Designing a nanobody against a Streptomyces peptidoglycan-binding protein

The nanobody covers a mostly helical patch of this Streptomyces peptidoglycan-binding protein, where aromatic side chains lie among charged residues and short stretches of loop. Every structure and outcome here is computed, with nothing measured in a laboratory.

Target sequence: MDLKKIAGAAVTAAMLAGLTTVATATNASAANNCFGYWYANSDLAPHTYWVPNHNLSYDPSNEDDCVIVLQQELNQAYGAGLATDGYFGRQTLNWVNRFQGDFHCAGGVDGIVGPNTFSCLDWATGNHQGV

Starting nanobody sequence: QVQLVESGGGVVQPGRSLRLSCAASGSISGIVLMGWYRQAPGKQRELVASITVRYGRTNYADSVKGRFTISRDNSKNTMYLQMNSLKPEDTAVYYCYAIAVETDSSGYKGTVDYWGQGTQVTVSS

Structure prediction before any mutation:
Amino acid sequence: MDLKKIAGAAVTAAMLAGLTTVATATNASAANNCFGYWYANSDLAPHTYWVPNHNLSYDPSNEDDCVIVLQQELNQAYGAGLATDGYFGRQTLNWVNRFQGDFHCAGGVDGIVGPNTFSCLDWATGNHQGV
Amino acid sequence: QVQLVESGGGVVQPGRSLRLSCAASGSISGIVLMGWYRQAPGKQRELVASITVRYGRTNYADSVKGRFTISRDNSKNTMYLQMNSLKPEDTAVYYCYAIAVETDSSGYKGTVDYWGQGTQVTVSS
């Protein structure tokens, strides 16, 4: 759906073979430089969950591709309509705080997305992130 | 607006069971999470259990794990709390709550909390 407004992304054979890789989203950004690992949150057993390899926190001036993933998952959990721009600004912070409280993630409400918050968000959305 | 109506509270002896119900009505399409809080006299309101609407993921306070089960009937917009093996320390007013995502007139999304009026549960010999 969203690709249609970018494109007429002609679904050339190259594009549907995945090679028509024009980064054309105005409100969706690629998270190519977000790296992580599989984390076992004992409160959410029996699954493991993919989480970023560093904490995410308020930093509106520096882009972080893992913040793109965070924003995408918050949008899935709430339908929040966050820009998925990789900037952990006030709106992202507000939704993180709300999520931590609403879903009672381990570590409480601190606005910091470590492995416990991120795996909680994966759990809430049904995502393993590596899929 | 969302309205939440609890039912099923009462007085029971220790070791018995009760089932609470919470029916949601009104503008319910934005509800993303429902749950139960309780408040005993002189204590702060505390989470008992919650359930996500979309994926049915459940969360429980440690004090009730293994004894209480939260569930939801999507077709009736009704949430249930099955409370087994009740103890005197479970005595409290139980509140249904819901979290809804709503859009303001400027198009921004936020969350709104809705609370029921509460139902008394008393566990006494």
């Amino acid at each position: 759906m969203d690709l249609k407004k970018i494109a007429g992304a002609a679904v050339t054979a190259a594009m549907l073979a995945g090679l028509t890789t024009v980064a054309t989203a105005t409100n969706a950004s690629a998270a190519n430089n977000c790296f992580g690992y599989w984390y076992a949150n004992s409160d959410l057993a029996p699954h493991t969950y993919w989480v970023p390899n560093h904490n995410l926190s308020y930093d509106p001036s520096n882009e972080d591709d893992c913040v793109i993933v965070l924003q995408q998952e918050l949008n899935q959990a709430y339908g929040a309509g966050l820009a998925t721009d990789g900037y952990f600004g006030r709106q992202t912070l507000n939704w993180v705080n709300r999520f931590q409280g609403d879903f009672h993630c381990a570590g409480g409400v601190d606005g910091i997305v470590g492995p416990n918050t991120f795996s909680c968000l994966d759990w809430a959305t049904g995502n393993h992130q590596g899929v | 607006q969302v309205q939440l109506v609890e039912s099923g509270g009462g007085v029971v002896q220790p070791g018995r069971s009760l089932r609470l119900s919470c029916a949601a009505s009104g503008s319910i399409s934005g509800i993303v999470l429902m749950g139960w809080y309780r408040q005993a006299p002189g204590k702060q309101r505390e989470l008992v259990a919650s359930i996500t609407v979309r994926y049915g993921r459940t969360n429980y306070a440690d004090s009730v794990k293994g004894r209480f089960t939260i569930s939801r009937d999507n077709s009736k917009n009704t949430m249930y709390l099955q409370m087994n093996s009740l103890k005197p320390e479970d005595t409290a007013v139980y509140y249904c709550y819901a979290i809804a995502v709503e859009t303001d007139s400027s198009g921004y999304k936020g969350t709104v909390d809705y609370w029921g009026q509460g139902t008394q549960v008393t566990v006494s010999s």

Numbering is sequential along each chain and follows no antibody scheme. At the start, the binder's CDR1 loop meets target Y78 and F103, and its framework touches H104. CDR2 reaches target Q76, F103, W123 and T125, while CDR3 lies across Y78 to A80, W95, R98 and D102. Each mutant is made from the best design so far and compared with it, and every replacement is in the binder.

1. Is D113E, in CDR3, expected to improve on the starting design? Prediction: no, the two are roughly equal. Binder D113 forms a salt bridge with target R98 while sitting near the like-charged D102. The longer glutamate loses the bridge and stays near D102, and binder T52 gains contact with target A124. The exact bridge therefore seems dispensable here, at least while the negative charge remains. The starting design stays.

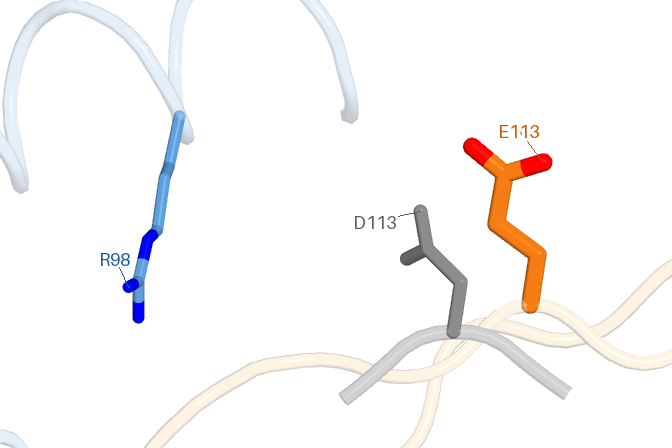
D113E beside target R98, with the old side chain gray, the new one orange and target residues blue. The close-ups each come from a single predicted structure, whose polar contacts are dashed; some don't hold up in repeat predictions, and the text doesn't count them.

2. Does N59Q, in CDR2, lose affinity for the target? Prediction: no, it gains affinity. Binder N59 only grazes target F103 and H104. Glutamine, one carbon longer, hydrogen-bonds to the F103 backbone and rests against W123. That extra reach probably outweighs the loss of packing between binder K109 and target G79. N59Q is carried forward.

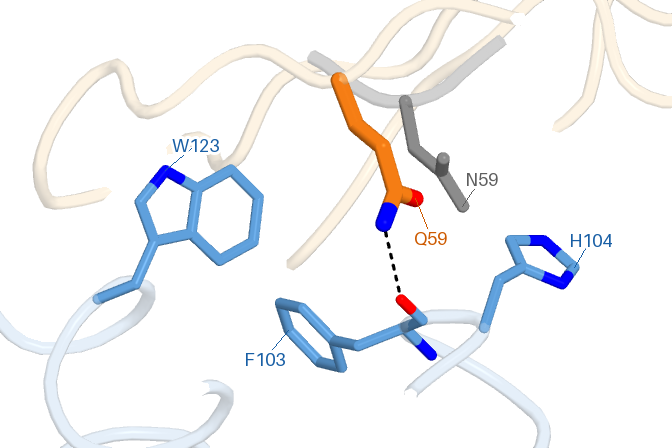
N59Q with target F103, H104 and W123.

3. What is the binding verdict on V101N, in CDR3? Prediction: unfavorable, with much weaker binding. Binder V101 sits against target Y78, a nonpolar side chain meeting an aromatic ring. The mutant cannot be placed reliably on the target, so its contacts are unknown. A likely explanation is that asparagine's amide gives up water without finding good partners there. Valine stays.

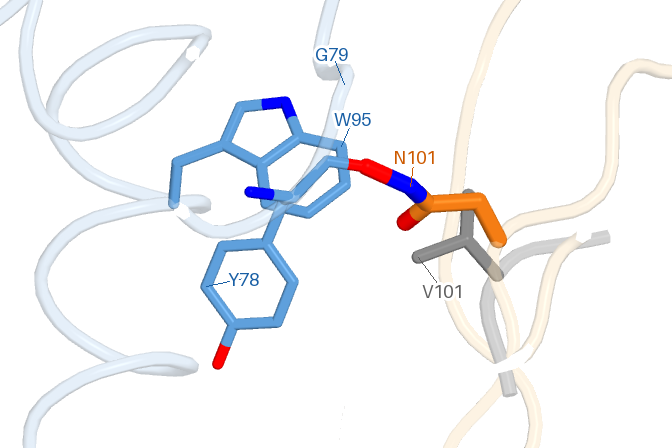
V101N with target Y78, G79 and W95.

4. Does L33I+T111V leave binding intact? Prediction: yes, and it improves it greatly. In CDR1, binder L33 touches target F103, and isoleucine keeps that contact while adding D102. In CDR3, binder T111 lies against target Y78, W95 and R98 and hydrogen-bonds to R98. Valine has nearly the same shape and keeps the packing without the hydrogen bond. This mutant alone cannot tell us which replacement does the work, and both are carried forward.

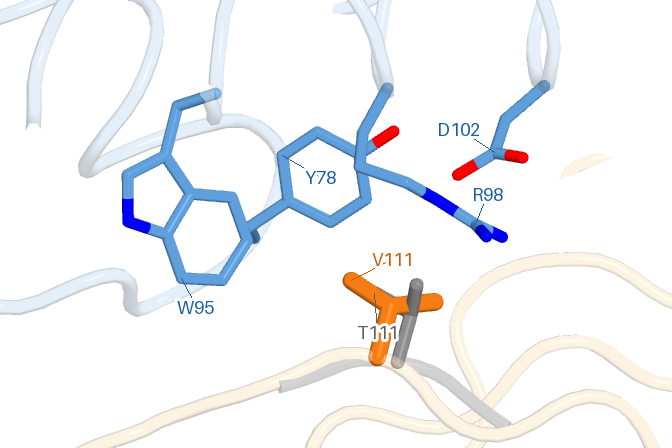
T111V with target Y78, W95, R98 and D102.

5. Is Y55F+V101D expected to beat the best design so far? Prediction: no, it is a large step backward. In CDR2, phenylalanine touches target T125 just as binder Y55 does. In CDR3, aspartate keeps V101's contact with target Y78, loses W95 and hydrogen-bonds to the G79 backbone. Meanwhile, binder K109 loses its own bond to G79 and its contact with A80. A charge beside the aromatic rings is the likelier culprit, given V101N, but the effects are not separated. Neither replacement is kept.

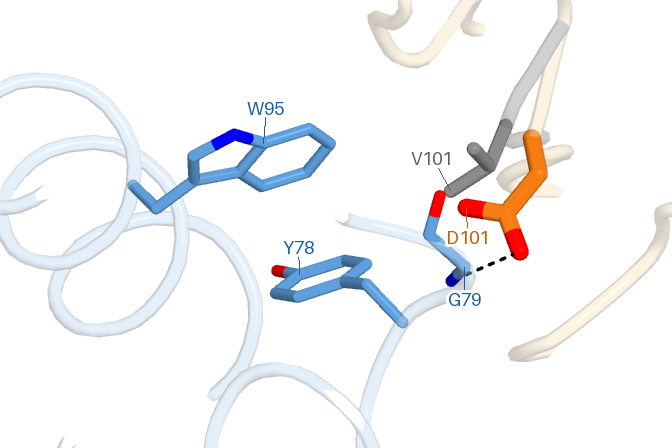
V101D with target Y78, G79 and W95.

6. Does V111T, which restores the original CDR3 threonine, cost affinity? Prediction: yes, affinity is lost. Threonine meets the same target residues, Y78, W95 and R98, and regains the hydrogen bond to R98. Binder D113 is also no longer close to target D102. Both changes look helpful, yet this single replacement shows that the model prefers valine, probably because a methyl group suits the aromatic surroundings better than a hydroxyl. V111 stays.

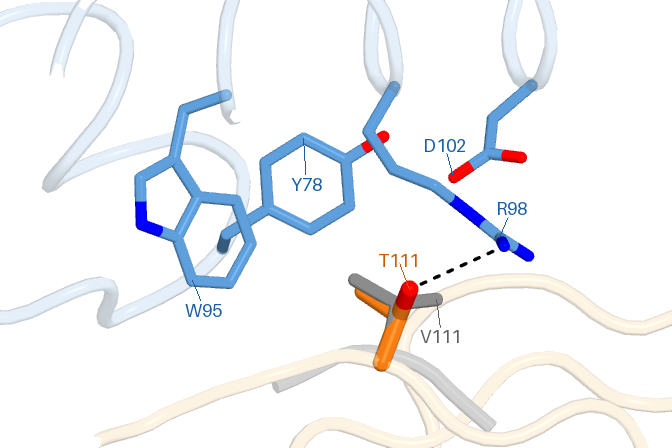
V111T with target Y78, W95, R98 and D102.

7. How does binding fare with R54A+V111H? Prediction: unfavorably, becoming much weaker. Binder R54, in CDR2, hydrogen-bonds to the backbone of target Q76, which alanine's side chain cannot do. Histidine brings a larger, polar ring to the spot where V111 meets target Y78, W95 and R98. No dependable bound arrangement emerges, and either the missing bond or crowding could be responsible. Both replacements are dropped.

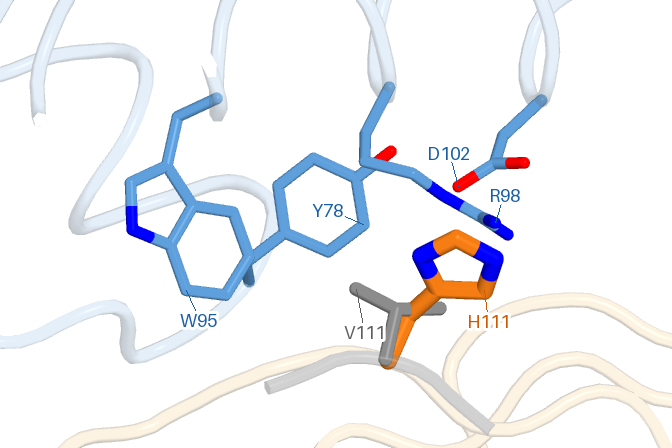
V111H laid onto the earlier design's pose, with target Y78, W95, R98 and D102.

8. Does D113Q preserve binding? Prediction: no, it impairs binding severely. Glutamine removes the charge that sits near target D102, but also the salt bridge to R98. It finds no lasting target contact, and the nanobody shifts position. Glutamate, which is similar in size, also lost the bridge and was tolerated in an earlier design. The comparison suggests that negative charge near R98 matters more than precise geometry. D113 stays.

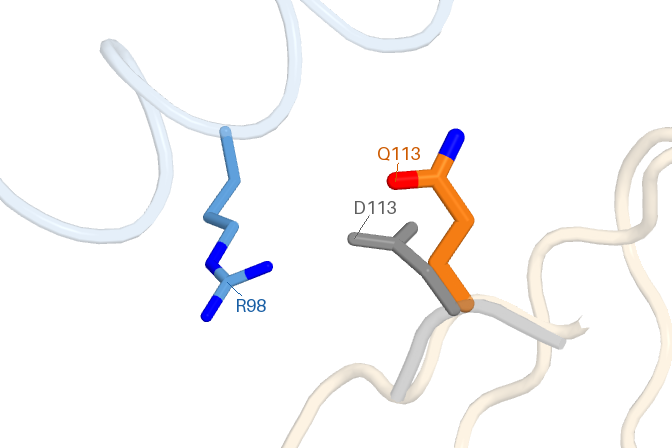
D113Q beside target R98.

9. Should Y108D, in CDR3, be an improvement on the best design so far? Prediction: no, it is about equal. Neither the tyrosine nor the aspartate keeps a consistent contact with the target. That probably explains why so large a chemical change makes so little difference, even within a binding loop. Y108 is retained.

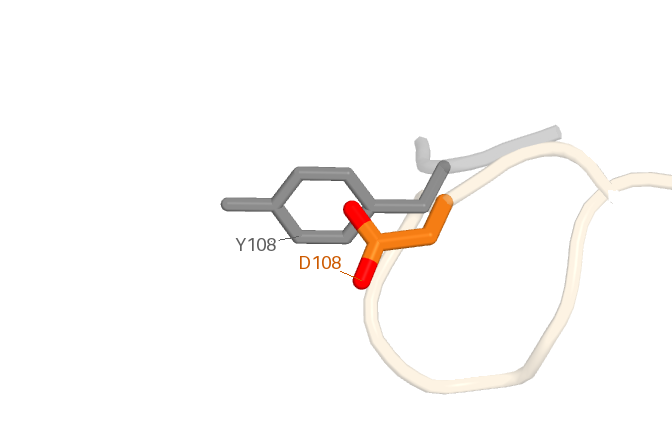
Y108D, with no target residue close enough to be drawn.

10. Does Y55N+T58V, both in CDR2, give up affinity? Prediction: yes, affinity falls. Asparagine trades binder Y55's packing against target T125 for a hydrogen bond to the A124 backbone. Position 58 only brushes target W123, whether it holds threonine or valine, and binder R57 gains a hydrogen bond to target Q129. The new bonds may not repay the lost packing, although T58V could share the blame. Neither replacement is kept.

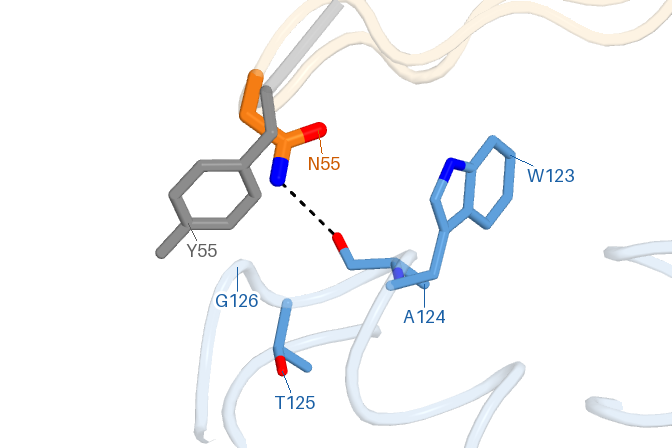
Y55N with target W123, A124, T125 and G126.

11. What is the verdict on T52D+R57Y, also in CDR2? Prediction: unfavorable, with far weaker binding. Binder T52 rests against target F103, while R57 lies along W123 and hydrogen-bonds to its backbone. The mutant has no trustworthy modelled position on the target. Aspartate may be costly beside the nonpolar F103 ring, and tyrosine may be unable to copy arginine's flexible reach. The two cannot be told apart, and both are discarded.

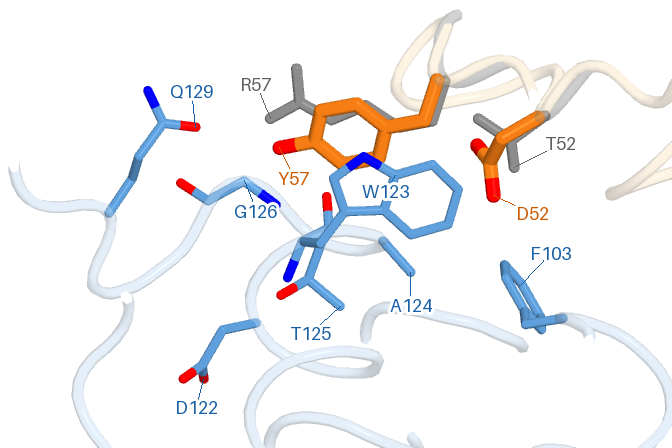
T52D+R57Y laid onto the earlier design's pose, with target F103, D122, W123, A124, T125, G126 and Q129.

12. Does V32L+R57V leave binding intact? Prediction: no, it is badly impaired. Binder V32, in CDR1, touches target Y78, where leucine would need more room. At position 57, valine is short and has no side-chain group to bond with the backbone of target W123. Again the placement is too uncertain to read contacts from. Both mutants lacking R57 fare poorly, which hints at its value, but each carries a second replacement. V32 and R57 stay.

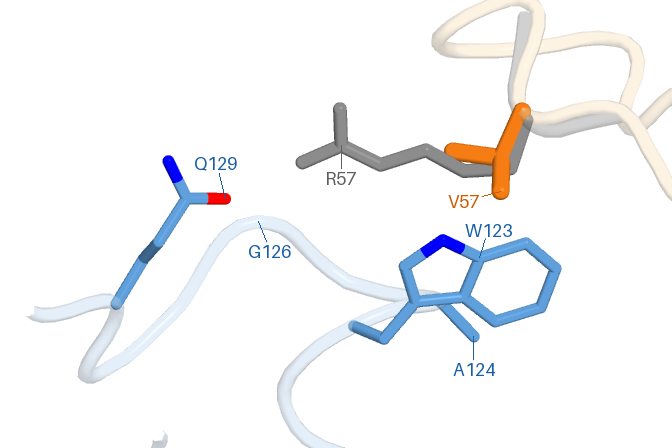
R57V laid onto the earlier design's pose, with target W123, A124, G126 and Q129.

13. Is I99D+D113P, in CDR3, expected to do better than the best design so far? Prediction: no, it does far worse. Binder I99 lies against target D102, so aspartate there would bring like charges together. Proline at 113 removes the charge that pairs with target R98 and constrains the backbone. The model settles on no reliable complex, and either change could account for that. Neither is carried forward.

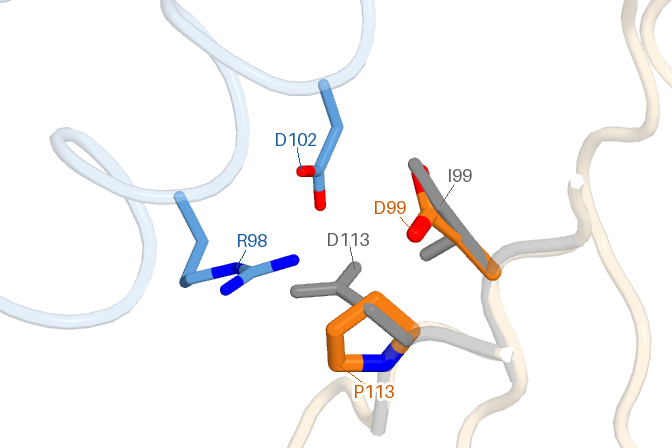
I99D+D113P laid onto the earlier design's pose, with target R98 and D102.

14. Does Y97Q+I99P, in CDR3, lose affinity for the target? Prediction: no, it gains affinity. Glutamine gives up binder Y97's faint contact with target H104, while proline keeps I99's contact with D102. Elsewhere, binder V32 gains target F103 and T52 gains W123, but Q59 no longer leans on H104, nor V111 on Y78. Proline may help shape the loop, though these mixed contacts do not clearly explain the gain or assign it to one replacement. Both are carried forward.

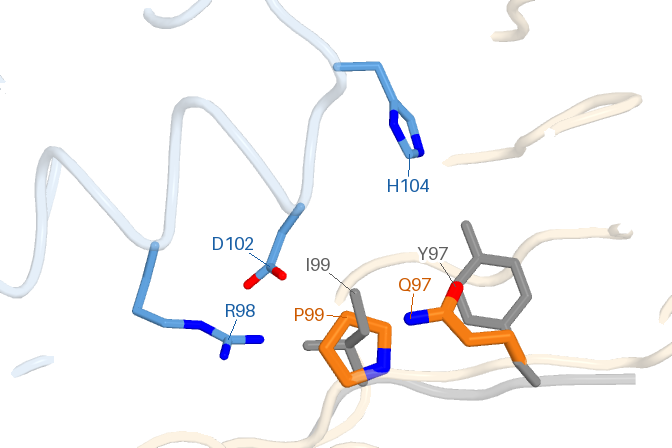
Y97Q+I99P with target R98, D102 and H104.

15. What is the binding verdict on Y55L, in CDR2? Prediction: favorable, with stronger binding. Leucine keeps tyrosine's contact with target T125, and neighboring binder R54 gains a hydrogen bond to the T125 backbone. The smaller nonpolar side chain may let the loop settle while preserving the packing that asparagine lost. Phenylalanine kept that packing too, but its pairing with V101D obscures its own effect. Y55L is kept.

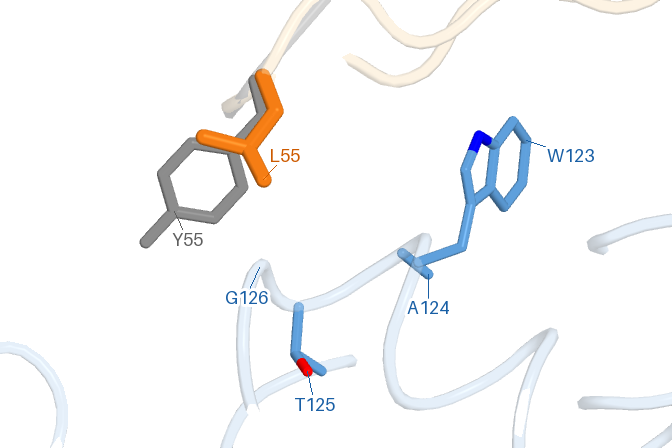
Y55L with target W123, A124, T125 and G126.

The best design overall is L33I+Y55L+N59Q+Y97Q+I99P+T111V. It has a confidently modelled interface and is predicted to bind far better than the starting nanobody.

Final nanobody sequence: QVQLVESGGGVVQPGRSLRLSCAASGSISGIVIMGWYRQAPGKQRELVASITVRLGRTQYADSVKGRFTISRDNSKNTMYLQMNSLKPEDTAVYYCQAPAVETDSSGYKGVVDYWGQGTQVTVSS

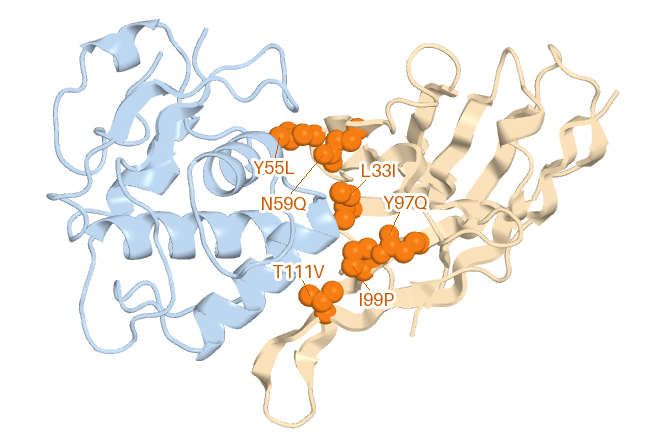
The whole final complex, with the target pale blue, the binder pale orange and side chains that differ from the start shown as orange spheres.

What does this target want from a binder? The predictions favor compact nonpolar side chains against its aromatic surface: valine at binder 101 for target Y78 and W95, and valine at 111 for W95 and R98. Leucine is favored at binder 55, against target T125. Binder V32, I33 and T52 cover target F103, and P99 meets D102, although these choices are not tested singly.

Among polar side chains, the predictions favor glutamine at binder 59, long enough to reach the backbone of target F103 and H104, and a negative charge at binder 113, near target R98. The final design also uses binder R54, R57 and K109 to bond with the target backbone at T125, W123 and G79, respectively.

The predictions argue against polar replacements at binder 101 and 111 and against neutralizing 113. With less certainty, they also discourage replacing R57 or putting aspartate at 52 or 99. On this surface, they do not favor adding a hydrogen bond at the expense of a good nonpolar fit.